Researcher: The surface this nanobody covers on translation initiation factor 2 subunit alpha, from Pyrococcus abyssi, is mostly helical, with lysines set among hydrophobic side chains.

The target sequence is: AREYPEEGEFVVATVKRIHNYGAFLELDEYPGKEAFMHISEVASTWVRNIRDYLKEGQKVVAKVIRVDPRKGHIDLSLRRVTQQQRKAKLQEFKRAQKAENLLKLAAEKLGKDFETAWREVWVPLEEEWGEVYAAFEDAAKDGIDVLKGHVPDEWLPVLKEIIDNYVEVPTVTIDAEFEITVPKPNGVEIIKEALIRARDRANKEKDVEVKFTYLGAPRYRIDITAPDYYKAEEVLESIAEEILRVIKEAGGEATLLRKEK

The starting nanobody is: QVQLQESGGGLVQAGGSLRLSCAASGDIFRPFAMGWYRQAPGKEREFVATITSGGSTYYADSVKGRFTISRDNAKNTVYLQMNSLKPEDTAVYYCAADLSGWWDDGTPDEYLYWGQGTQVTVSS

Modeller: Every structure and outcome here comes from a prediction, and none from a measurement. Residues are numbered sequentially along each chain, so the nanobody's numbers follow no antibody scheme. Each candidate is built on the best design so far, the baseline, and compared with it.

Researcher: What does L112S, in CDR3, do?

Modeller: Predicted binding is about unchanged, and the starting design remains the baseline. The binder's Leu112 has no steady contact with the target, so there may be little to lose. The serine variant cannot be placed with confidence, which leaves its contacts unknown.

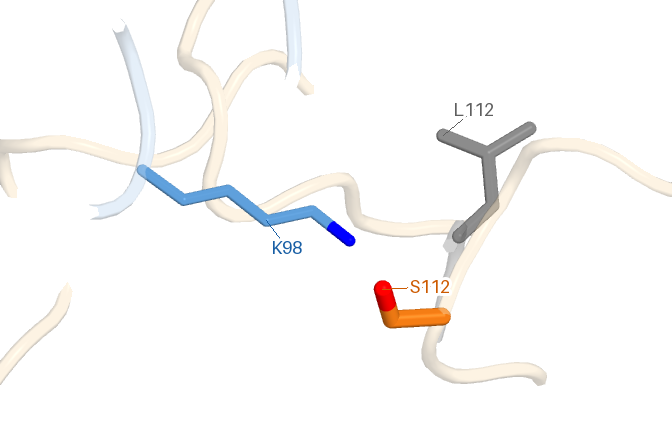
L112S is shown with the old side chain in gray, the new one in orange and the target's Lys98 in blue. Each close-up shows one of several predicted models, with close polar atoms joined by dashes; the text goes by what most predictions agree on, which may be fewer bonds.

Researcher: And Y58R, in CDR2?

Modeller: It makes no clear difference to predicted binding and is not kept. The binder's Tyr58 rests against the target's Gly57 and hydrogen-bonds to its backbone, whereas arginine finds no lasting partner. Either that contact matters little, or changes elsewhere compensate, such as the binder's Phe32 meeting the target's Tyr166.

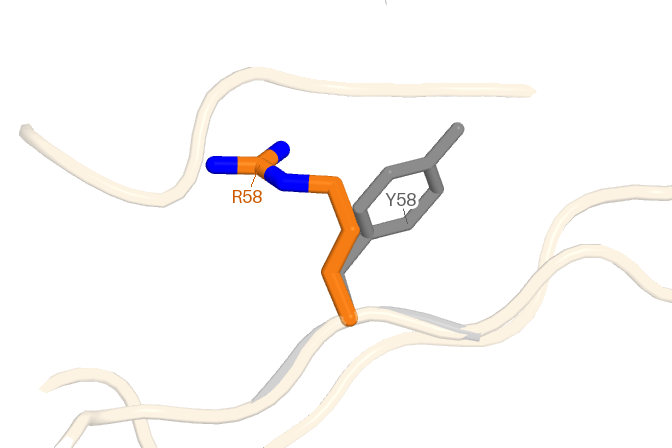
Y58R is shown with the old binder laid onto the new pose and no target residue near enough to draw.

Researcher: What about L112D?

Modeller: This candidate is predicted to bind much more tightly, and it becomes the baseline. Where leucine had no partner, the binder's Asp112 forms a salt bridge with the target's Lys98. Elsewhere, the binder's Asp27 settles against the target's Leu105 and Lys109, while the binder's Tyr111 loses its hydrogen bond to the target's Gln91. Since serine changed little, the benefit probably comes from adding a negative charge rather than from removing leucine.

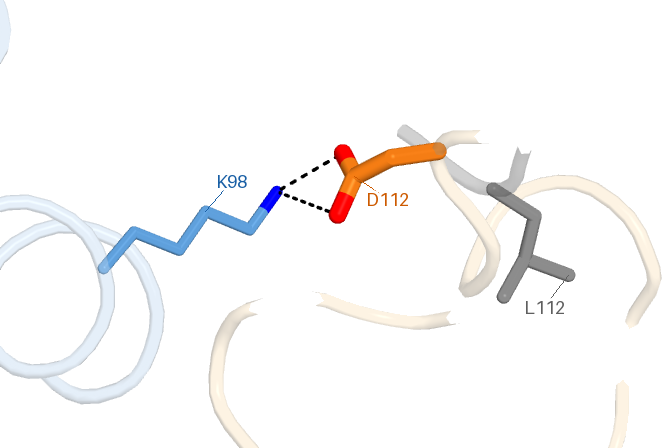
L112D is shown beside the target's Lys98, with the old binder laid onto the new pose.

Researcher: How does D109Y, also in CDR3, fare?

Modeller: It brings a large predicted loss, so Asp109 stays in the binder. That aspartate makes no steady contact with the target, and the tyrosine variant has no reliable placement, so the contacts do not explain the result. An effect on the loop's shape is one possibility.

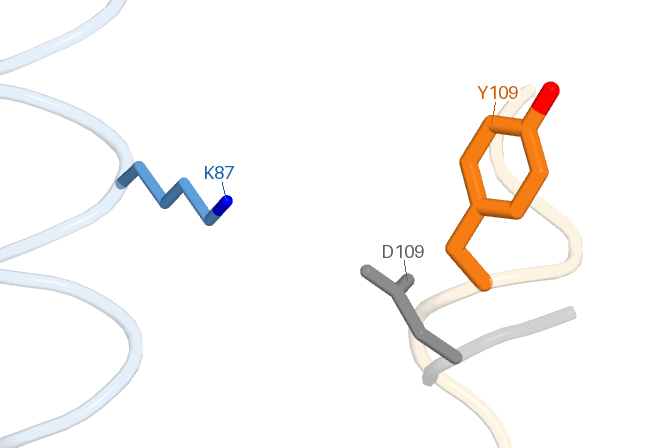
D109Y is shown with the target's Lys87.

Researcher: What happens with G101I, in the same loop?

Modeller: It is predicted to weaken binding greatly and is set aside. The binder's Gly101 has no consistent target contact, and with isoleucine the pose becomes uncertain. Glycine fits tight spaces and allows backbone angles that a branched residue resists, and the loop may need either property.

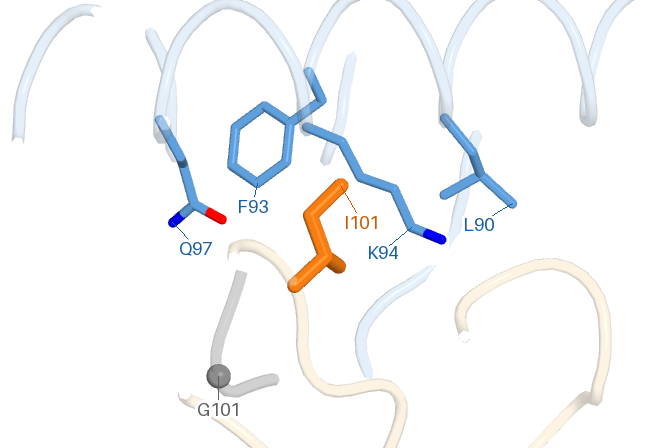
G101I is shown with the target's Leu90, Phe93, Lys94 and Gln97, with the old binder laid onto the new pose.

Researcher: Over in CDR1, what does I28Y do?

Modeller: The mutation is predicted to impair binding, so the baseline stands. The binder's Ile28 lies against the target's Leu105 and Tyr166. Tyrosine keeps those contacts, reaches the target's Ile162, and hydrogen-bonds to its Lys109 and Glu161. However, the binder's neighbouring Asp27 loses its packing against the target's Leu105 and Lys109, and the binder's Gln1 loses a hydrogen bond to the target's Asn165. The larger ring may gain its contacts at its neighbours' expense.

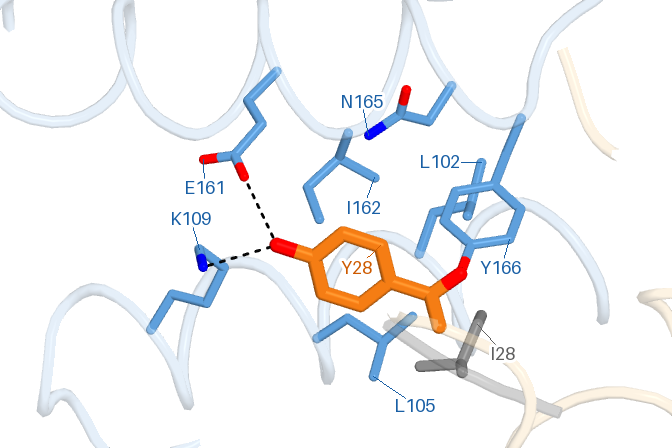
I28Y is shown among target residues including Leu105, Lys109, Glu161, Ile162 and Tyr166.

Researcher: And W102Y, in CDR3?

Modeller: That is predicted to strengthen binding, and it joins L112D in the baseline. The binder's Trp102 was touching the target's Lys59, Leu90 and Lys94. Tyrosine keeps both lysines and trades Leu90 for Val12 and Phe93. The smaller ring may sit more comfortably on this patch, where strand and helix residues meet and the lysines' hydrocarbon stems extend the nonpolar surface.

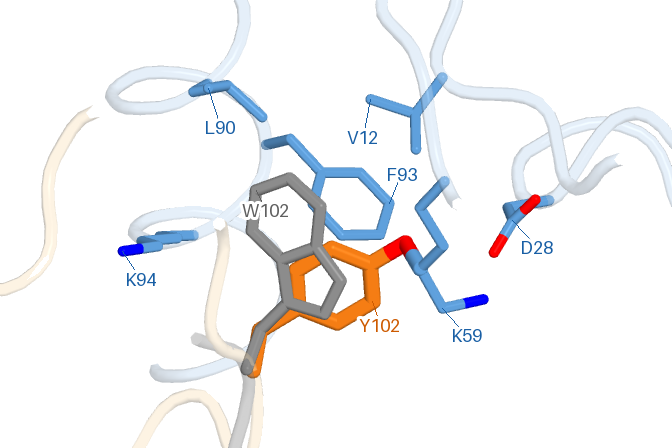
W102Y is shown with target residues including Val12, Lys59, Leu90, Phe93 and Lys94.

Researcher: What comes of the CDR3 pair D98Y+S100E?

Modeller: The candidate is predicted to bind far more weakly, and neither mutation is kept. In the baseline, the binder's Asp98 only grazes the target's Lys94 and Lys98, while its Ser100 fits against both. The double mutant has no trustworthy pose. Glutamate might seem suited to those lysines, but both replacements add bulk and could crowd the site. Their effects cannot be separated.

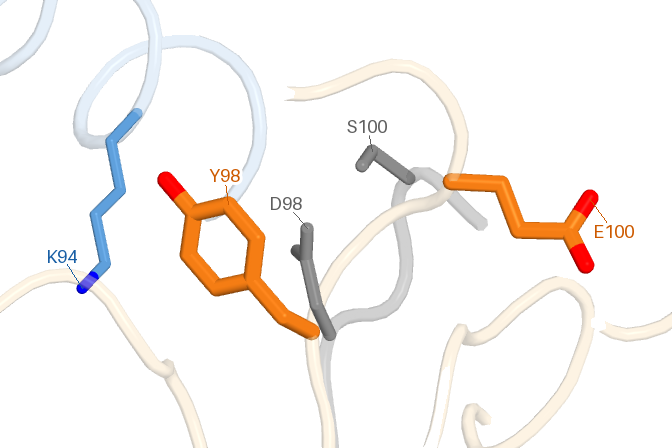
D98Y+S100E is shown with the target's Lys94, with the old binder laid onto the new pose.

Researcher: And D104F+D105Y, further along that loop?

Modeller: Together they are predicted to improve binding, and both enter the baseline. Each of these binder aspartates formed a salt bridge with the target's Arg86. Now Phe104 nestles against the target's Val12, Lys59, Leu90, Phe93 and Lys94, while Tyr105 uses its backbone to hydrogen-bond to Arg86. The binder's Tyr102 also shifts from the target's Lys94 to its Gln97. Covering nonpolar surface plausibly outweighs the lost salt bridges, though this candidate cannot assign the credit to either mutation.

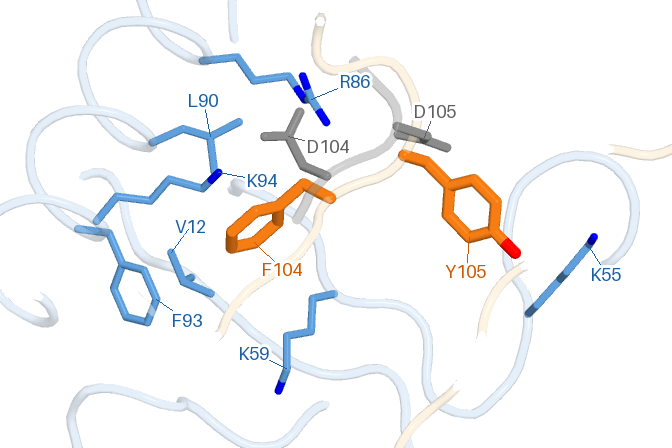
D104F+D105Y is shown with target residues including Val12, Lys59, Arg86, Leu90, Phe93 and Lys94.

Researcher: What does Y113L do, at the end of CDR3?

Modeller: It is predicted to diminish binding sharply, so the tyrosine stays. The binder's Tyr113 hydrogen-bonds to the backbone of the target's Tyr166, whereas leucine, shorter and without a hydroxyl, makes no stable contact. The binder's Asp27 and Ile28 also lose contacts with Tyr166, although its N-terminus gains hydrogen bonds nearby. This suggests that Tyr113 helps position that whole side of the interface.

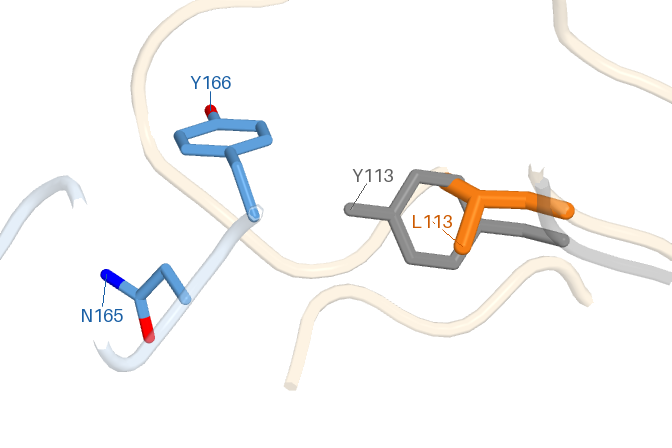
Y113L is shown with the target's Asn165 and Tyr166.

Researcher: How does F104L compare with the baseline?

Modeller: It gives a predicted loss and is dropped. At binder position 104, leucine still touches the target's Lys59 and Leu90 but no longer reaches Val12, Phe93 or Lys94. Hydrophobicity alone seems insufficient, with phenylalanine's broad ring covering the patch more fully.

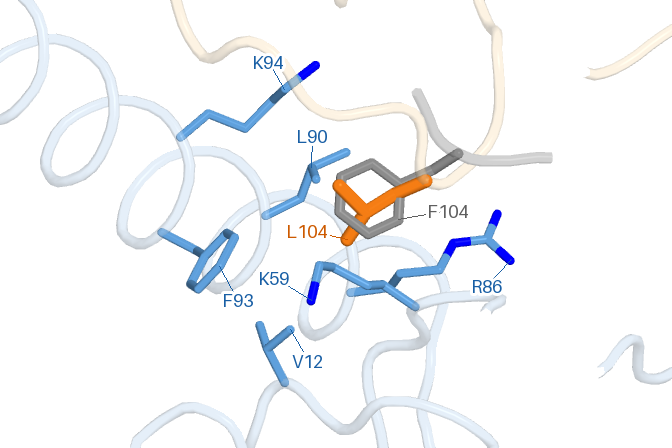
F104L is shown with the target's Val12, Lys59, Arg86, Leu90, Phe93 and Lys94.

Researcher: What about Y102D?

Modeller: That is predicted to impair binding severely, and the baseline is unchanged. The binder's Tyr102 lies against the target's Lys59, Phe93 and Gln97, while aspartate only brushes those residues and Lys94. Despite the nearby lysines, it forms no salt bridge. Taken with the tryptophan comparison, this suggests that the position favors a ring of moderate size over a negative charge.

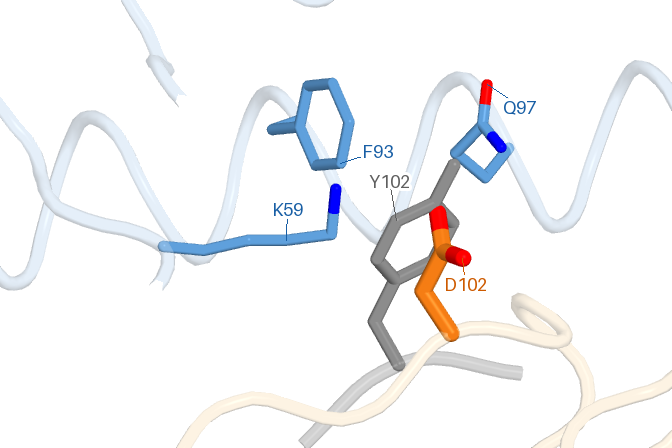
Y102D is shown with the target's Lys59, Phe93 and Gln97.

Researcher: What is the result for G26V, in CDR1?

Modeller: This candidate is predicted to bind more weakly, so glycine is retained. Both residues only skim the target's Tyr166, so direct contact does not explain it. The loop appears to rearrange: the binder's Phe29 gains contacts with the target's Leu105 and Tyr166, while the binder's Asp27 loses its salt bridge to the target's Lys109. Glycine may permit a backbone shape that suits CDR1 better.

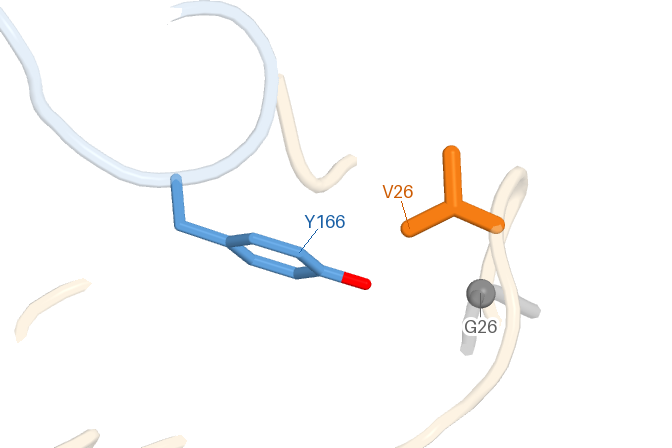
G26V is shown with the target's Tyr166.

Researcher: And F104W, in CDR3?

Modeller: It is predicted to weaken binding by a wide margin and is not carried forward. Tryptophan touches the same target residues as phenylalanine, namely Val12, Lys59, Leu90, Phe93 and Lys94, so the local contacts do not account for the loss. Across the interface, the binder's Asp27 loses its salt bridge to the target's Lys109 and its hydrogen bond to Tyr166, while other CDR1 contacts form. The larger ring may shift the whole nanobody, which would make tryptophan too big where leucine is too small.

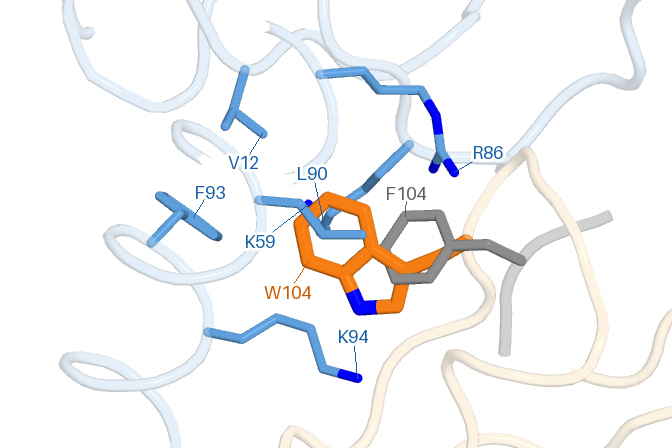
F104W is shown with the target's Val12, Lys59, Arg86, Leu90, Phe93 and Lys94.

Researcher: Which design comes out best overall?

Modeller: The one carrying W102Y+D104F+D105Y+L112D, which is predicted to bind far more tightly than the start and has a confidently modelled interface.

Its sequence is: QVQLQESGGGLVQAGGSLRLSCAASGDIFRPFAMGWYRQAPGKEREFVATITSGGSTYYADSVKGRFTISRDNAKNTVYLQMNSLKPEDTAVYYCAADLSGYWFYGTPDEYDYWGQGTQVTVSS

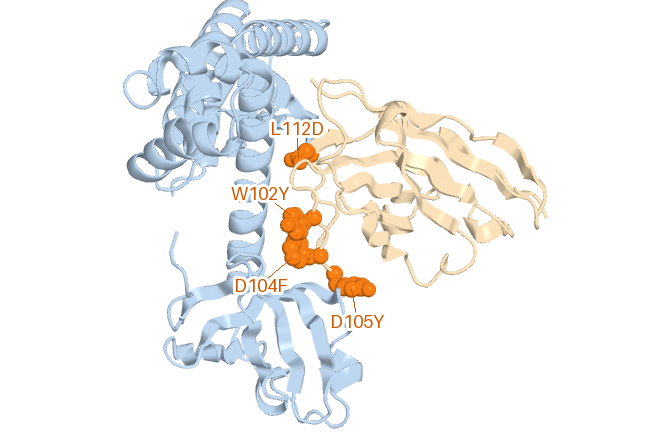
The whole final complex is shown with the target in pale blue, the binder in pale orange and the side chains that differ from the start as orange spheres.

Researcher: So what does this target want from a binder?

Modeller: The predictions favor a negative charge at binder position 112, facing the target's Lys98. They also favor medium-sized aromatic rings over the target patch around Lys59, Leu90 and Phe93: tyrosine at binder position 102 and phenylalanine at 104. The binder's Tyr105 accompanies them, though its own contribution is untested. Around the target's Tyr166, they favor keeping the binder's hydrogen-bonding Tyr113 and compact, hydrophobic Ile28.

They disfavor branched residues in place of the binder's Gly26 and Gly101, tyrosine at 109, and the bulkier pair at 98 and 100. They also warn against aspartate at 102, and against leucine or tryptophan at 104. On this surface, a nearby opposite charge or an added contact does not ensure a predicted gain, and a side chain seems to help most when it fits without displacing the rest of the interface.